Mutating an antibody Fv against a TIGR04540 family protein

The starting design was an antibody Fv that sat against a largely helical face of a TIGR04540 family protein from Clostridiaceae. All structures and binding outcomes described here come from prediction, and none from experiment.

Target: MRAVYRNPKELATCLKDIVDAHDDDLISYEKMEDRIMKLVEANKEAIYKEKNMSVKISNILGNKREEIINKVVQSKMKPEA

Starting Fv: VH: DVQLQESGPSLVKPSQTLSLTCSVTGDSVADDYWSWIRKFPGNRLEYMGYVGLFGLAEYNPSLKSRISITRDTSKNQYYLDLNSVTTEDTATYYCANFGLEYWGQGTLVTVSA VL: DIVLTQSPATLSVTPGNSVSLSCRASQSISNSLHWYQQKSHESPRLLIKFASESVSGIPSRFSGSGSGTDFTLSINSVETEDFGMYFCQQDNTLLDTFGGGTKLEIK

Numbering runs sequentially along each chain. Antibody residues carry a VH or VL prefix, and unprefixed residues belong to the target.

VH lay along the target helix bearing T13, D17 and A21 and formed salt bridges with R2 and K16, while VL mainly met the lysines K9 and K56. Each mutant was built on the baseline, the best design at that point, and compared with it.

The first mutant combined VH Y33F in CDR-H1 with VH F98W in CDR-H3 and was predicted to bind about as well as the baseline. Without its hydroxyl, VH F33 gave up a hydrogen bond to D17 but added contact with C14. VH W98 covered K9, E10 and T13, as phenylalanine had. Nearby, VH L53 gained a backbone hydrogen bond to D17 and VH L56 lost contact with it. Neither mutation was kept.

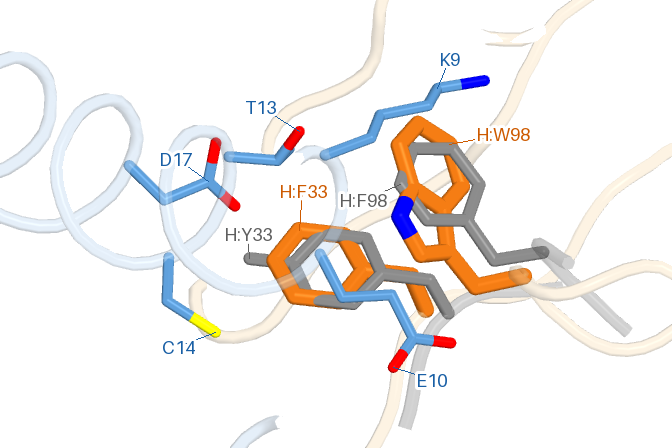
VH Y33F and VH F98W near K9, E10, T13, C14 and D17, with old side chains gray, new ones orange and target residues blue. These views use one predicted model apiece and draw its polar contacts as dashes; the description keeps to bonds found in a majority of the models.

VH F54V, in CDR-H2, was predicted to bind far worse. The phenylalanine had rested against D17, I18, A21 and R35, and valine is probably too short to span that patch. The mutant could not be placed reliably on the target, so its contacts are unknown.

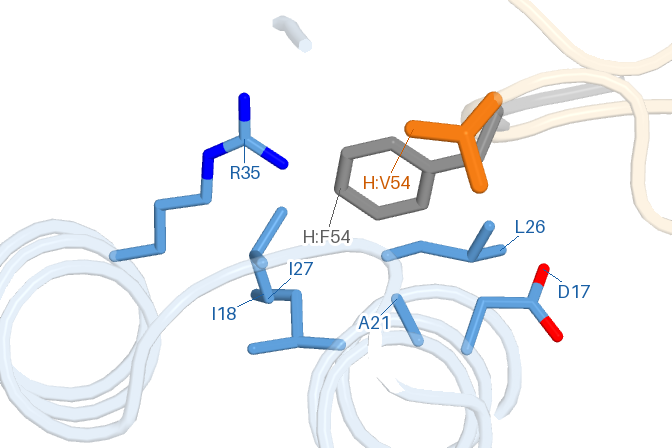
VH F54V beside D17, I18, A21, I27 and R35.

Pairing VL N92Y with VL L94E in CDR-L3 left predicted binding essentially unchanged. The tyrosine lay against K56, which asparagine had only grazed, and the glutamate turned a packing contact with K16 into a salt bridge. However, VL D91 lost its bridge to K56, perhaps offsetting the gains. The baseline stayed.

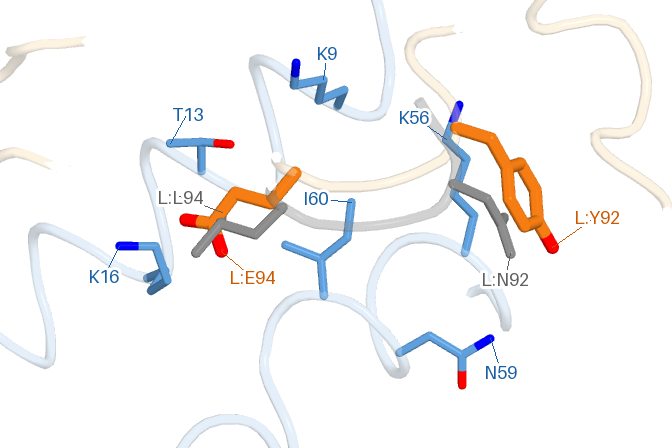
VL N92Y and VL L94E with K9, K16, K56 and N59.

VL L94I alone also made no appreciable difference to predicted binding and was not kept. Isoleucine preserved the K16 contact and the backbone hydrogen bond to K9, which needs no particular side chain, and additionally reached I60.

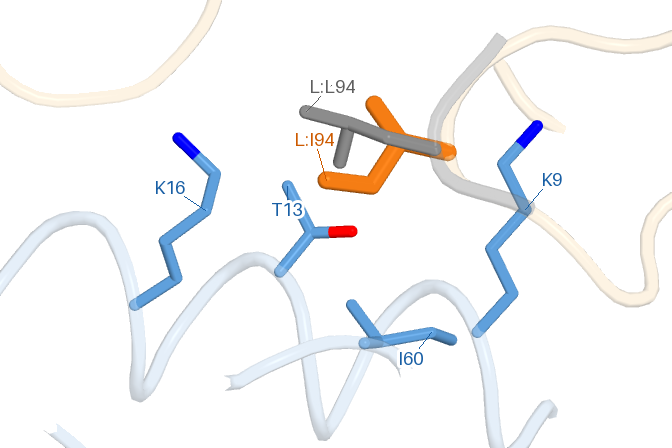
VL L94I among K9, T13, K16 and I60.

With VL F50Y, in CDR-L2, predicted binding again matched the baseline, which stayed. Both rings only brushed N7 and P8, and the tyrosine's added touch on K56 was just as light.

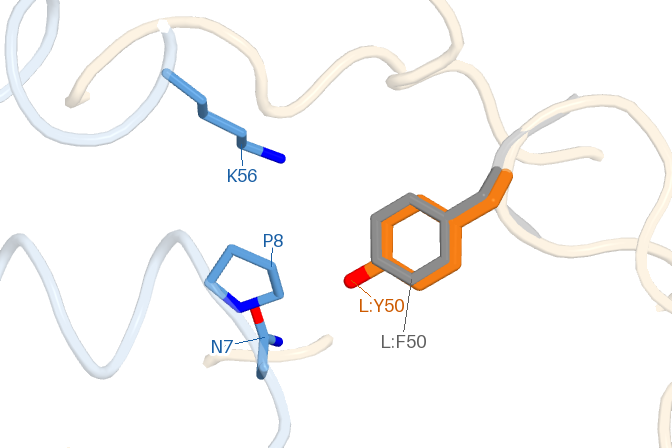
VL F50Y near N7, P8 and K56.

A mutant carrying VH F54W and VL L94H was predicted to bind worse and had no dependable placement. Tryptophan may have been too bulky for the patch around I18 and A21, or histidine may have suited K16 less well than leucine. The two effects could not be separated.

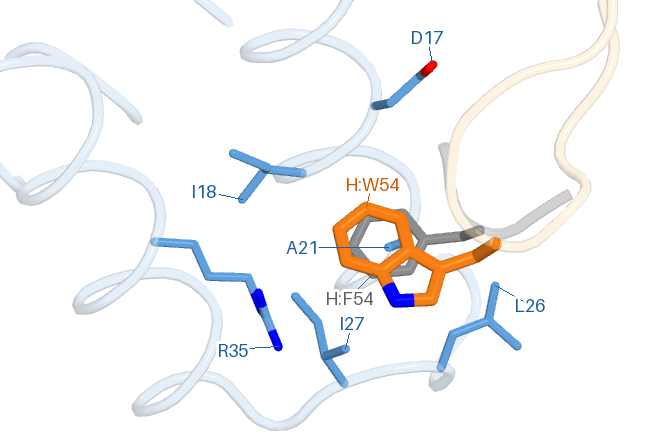
VH F54W beside D17, I18, A21, I27 and R35.

VH G99A in CDR-H3 together with VL D96S in CDR-L3 was predicted to bind worse. Alanine, like glycine, only skimmed N7 and E10. Serine reduced a salt bridge with K9 to a hydrogen bond, and the bridge from VL D91 to K56 disappeared, although VL L94 gained contact with T13. Weaker charge pairing is a plausible cause, but alanine may also have constrained its loop.

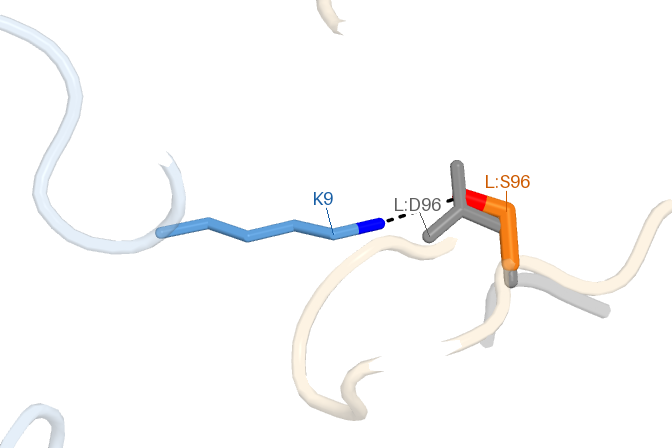
VL D96S next to K9.

The combination of VH F98L and VL S30D, the latter in CDR-L1, was predicted to bind better. Leucine kept the phenylalanine's contacts with E10 and T13 but not K9, and VH L53 gained a backbone hydrogen bond to D17. Neither serine nor aspartate at VL 30 touched the target consistently. The smaller leucine may have let VH settle, or the added negative charge may have attracted the lysines from a distance. Both mutations entered the baseline.

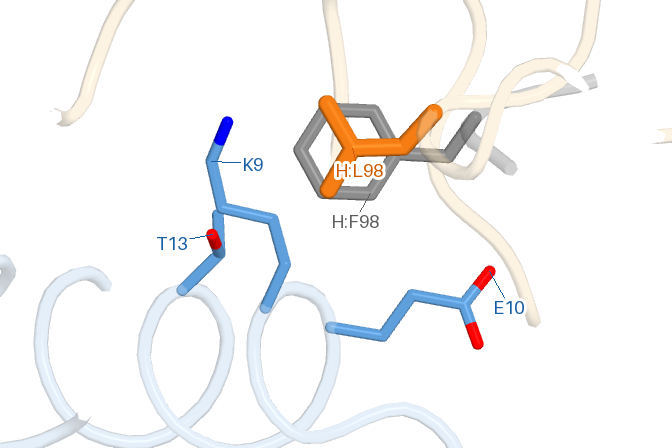
VH F98L against K9, E10 and T13.

VH D32W, in CDR-H1, was predicted to bind much like this new baseline and was set aside. Aspartate had paired with R2 while sitting close to the like-charged E10. Tryptophan lay against both, so added packing and relief of repulsion may have balanced the lost salt bridge.

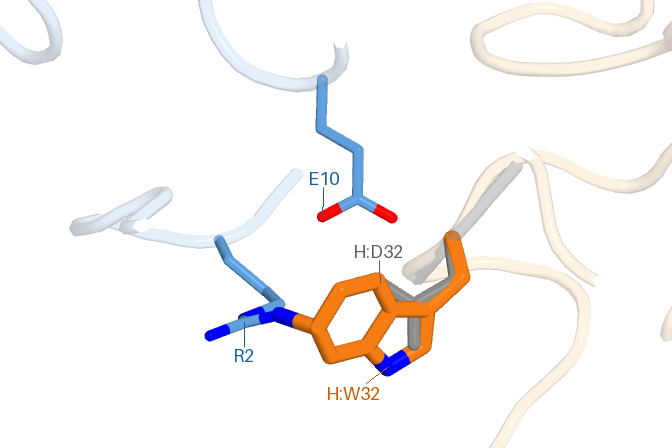
VH D32W with R2 and E10.

For VH L56R, in CDR-H2, the prediction was worse binding. Leucine had leaned on D17 and D20, whereas arginine left D17 and formed salt bridges with D20 and D24. VL L94 picked up I60, but backbone hydrogen bonds were lost from VH L53 to D17 and from VL T93 and VL L94 to K9. The new charge pairs seem to have come at the cost of the wider fit.

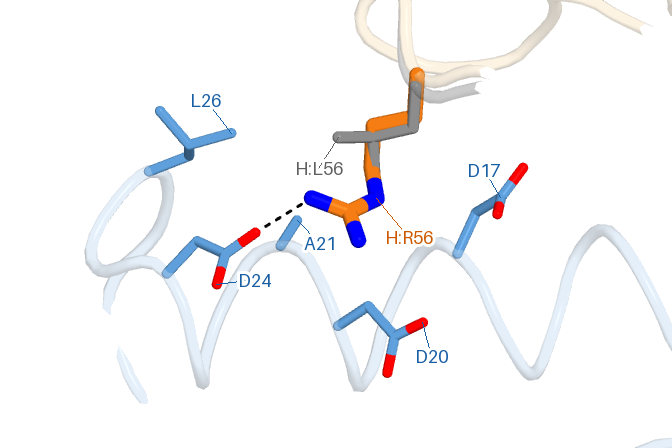
VH L56R near D17, D20, D24 and L26.

VH F54L with VL S32L, in CDR-L1, was predicted to bind far worse, and no trustworthy arrangement of the complex emerged. This mutant removed both the ring, which by now also reached I27, and the serine hydroxyl that bonded to K56. Either could have been responsible, though the result fits the earlier loss with VH F54V.

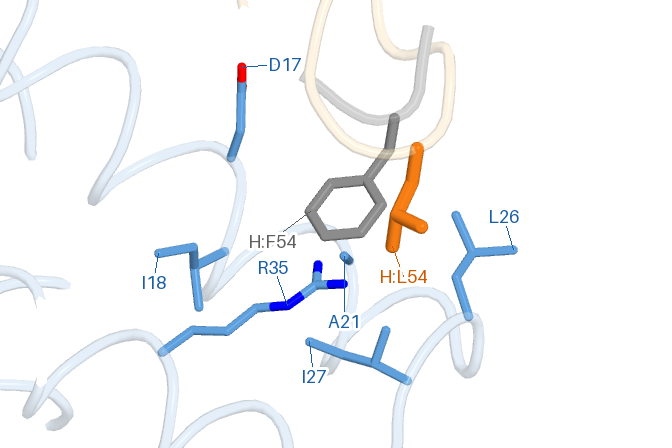
VH F54L beside D17, I18, A21, I27 and R35.

Combining VH Y50W in CDR-H2 with VL S32A gave worse predicted binding. Tryptophan still met T13, but alanine could not keep the hydrogen bond to K56. VH L53 and VH L56 stopped packing against D17, the latter now touching L26, and VH E58 lost its packing with K16. The larger ring may have displaced CDR-H2, adding to the cost of the missing bond.

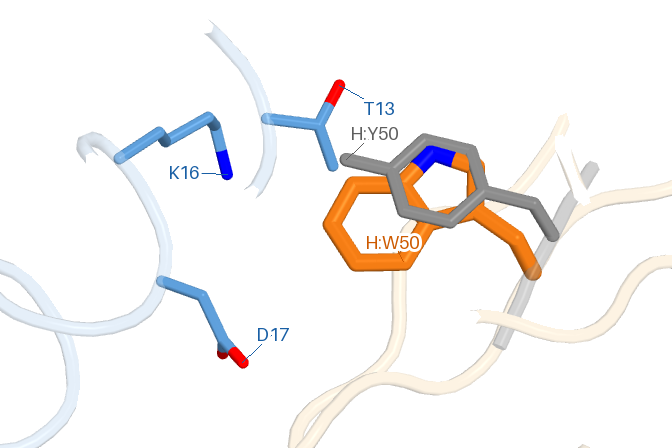
VH Y50W near T13, K16 and D17.

VH E58Q, also in CDR-H2, was predicted to bind worse. Glutamate had lain along K16 and formed a salt bridge with it, while glutamine offered only a hydrogen bond. Because their shapes are so similar, the attraction to K16 apparently outweighed any repulsion from nearby D20.

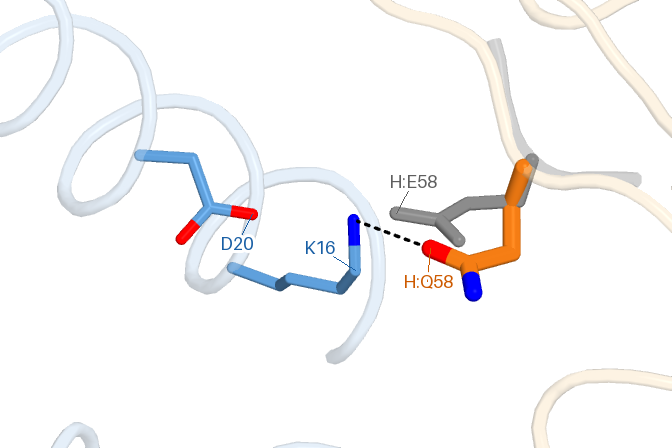
VH E58Q with K16 and D20.

The mutant with VH D32Q and VL S32R was predicted to bind worse. Glutamine touched R2 without a salt bridge, and arginine traded the serine's hydrogen bond to K56 for glancing contacts with P8, K9 and K56. VL D91 lost its bridge to K56, and VH L53 its backbone bond to D17. A positive charge among lysines was probably unfavorable, though it was not tested alone.

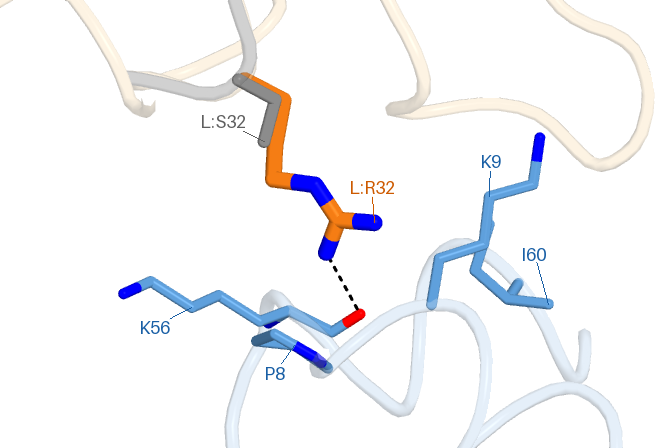
VL S32R among P8, K9, K56 and I60.

VL N92M was predicted to bind better. Asparagine had only grazed K56, N59 and I60, whereas methionine lay against K56 and made a backbone hydrogen bond to N59. Its flexible, nonpolar side chain likely suited the lysine's hydrocarbon stem, and unlike in the earlier tyrosine mutant, VL D91 kept its salt bridge. The mutation joined the baseline, even though VH Y33 lost its hydrogen bond to D17.

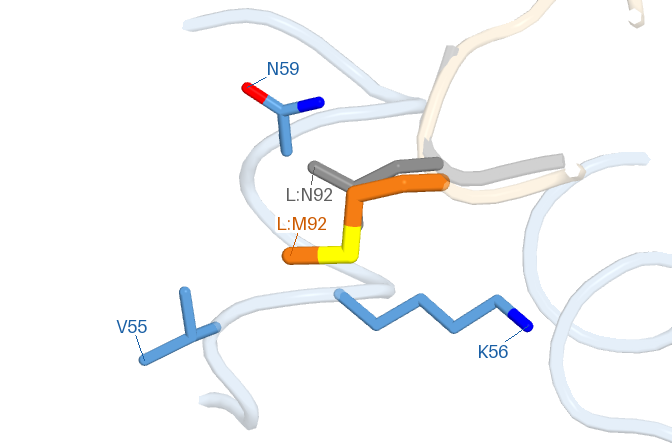
VL N92M against V55, K56 and N59.

With VH Y33L, the design was predicted to bind better. Leucine retained the tyrosine's contacts with T13 and C14 and added E10. Around it, VH D31 gained a backbone hydrogen bond to Y5, VH Y50 bonded to D17, and VH L53 reached C14. Removing the ring, which the earlier phenylalanine had preserved, may have let both loops sit closer. This mutation was carried forward.

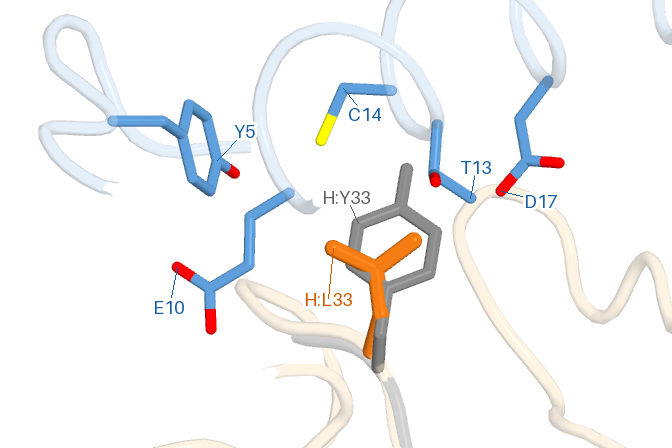
VH Y33L among Y5, E10, T13, C14 and D17.

VH A30L, in CDR-H1, left predicted binding about level and was not adopted. Both side chains hardly reached M1, so the extra bulk found little to cover. VH D32 moved away from E10, while VH F54 lost contact with D17.

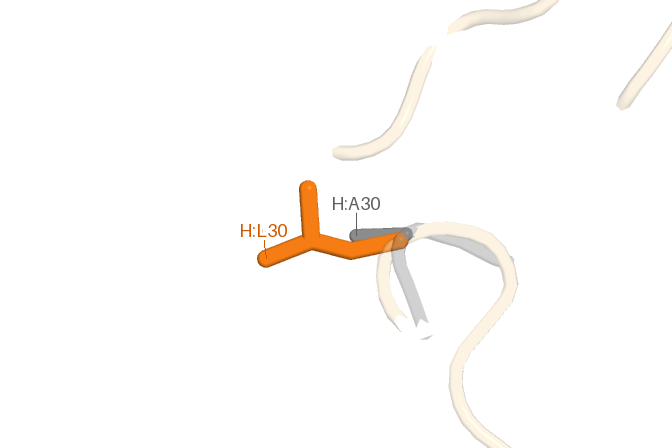
VH A30L, with no target residue close enough to be drawn.

The best design overall carried VH Y33L, VH F98L, VL S30D and VL N92M. It had a confidently modelled interface and was predicted to bind far better than the start.

Final Fv: VH: DVQLQESGPSLVKPSQTLSLTCSVTGDSVADDLWSWIRKFPGNRLEYMGYVGLFGLAEYNPSLKSRISITRDTSKNQYYLDLNSVTTEDTATYYCANLGLEYWGQGTLVTVSA VL: DIVLTQSPATLSVTPGNSVSLSCRASQSIDNSLHWYQQKSHESPRLLIKFASESVSGIPSRFSGSGSGTDFTLSINSVETEDFGMYFCQQDMTLLDTFGGGTKLEIK

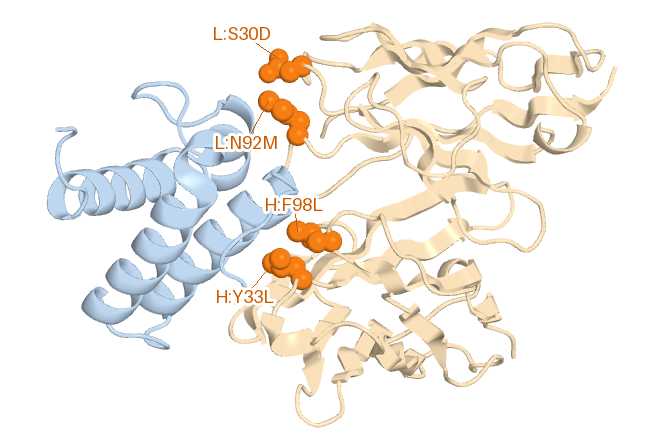
The whole final complex, with the target pale blue, the Fv pale orange and side chains that differ from the start as orange spheres.

Against this target, the predictions favor moderately sized nonpolar side chains along the central helix: phenylalanine at VH 54 over I18, A21 and I27, leucine at VH 33 against T13 and C14, and leucine at VH 56. Leucine at VH 98 also fits, though its benefit was never separated from that of VL S30D. Around the lysines, they favor acids at VH 58 for K16, VL 96 for K9 and VL 91 for K56, with serine at VL 32 and methionine at VL 92 also engaging K56. The evidence for VL 32, VL 91 and VL 96 is less direct, since none was mutated alone.

The predictions argue against shrinking VH F54, neutralizing VH E58 or placing arginine at VH 56, and more tentatively against tryptophan at VH 50 or VH 54 and positive charge near K9 and K56. Extra bulk at VH 30, VH 32 or VL 50 brought no predicted gain. New contacts appear most useful when they leave the salt bridges to the lysines and the backbone hydrogen bonds to K9 and D17 intact.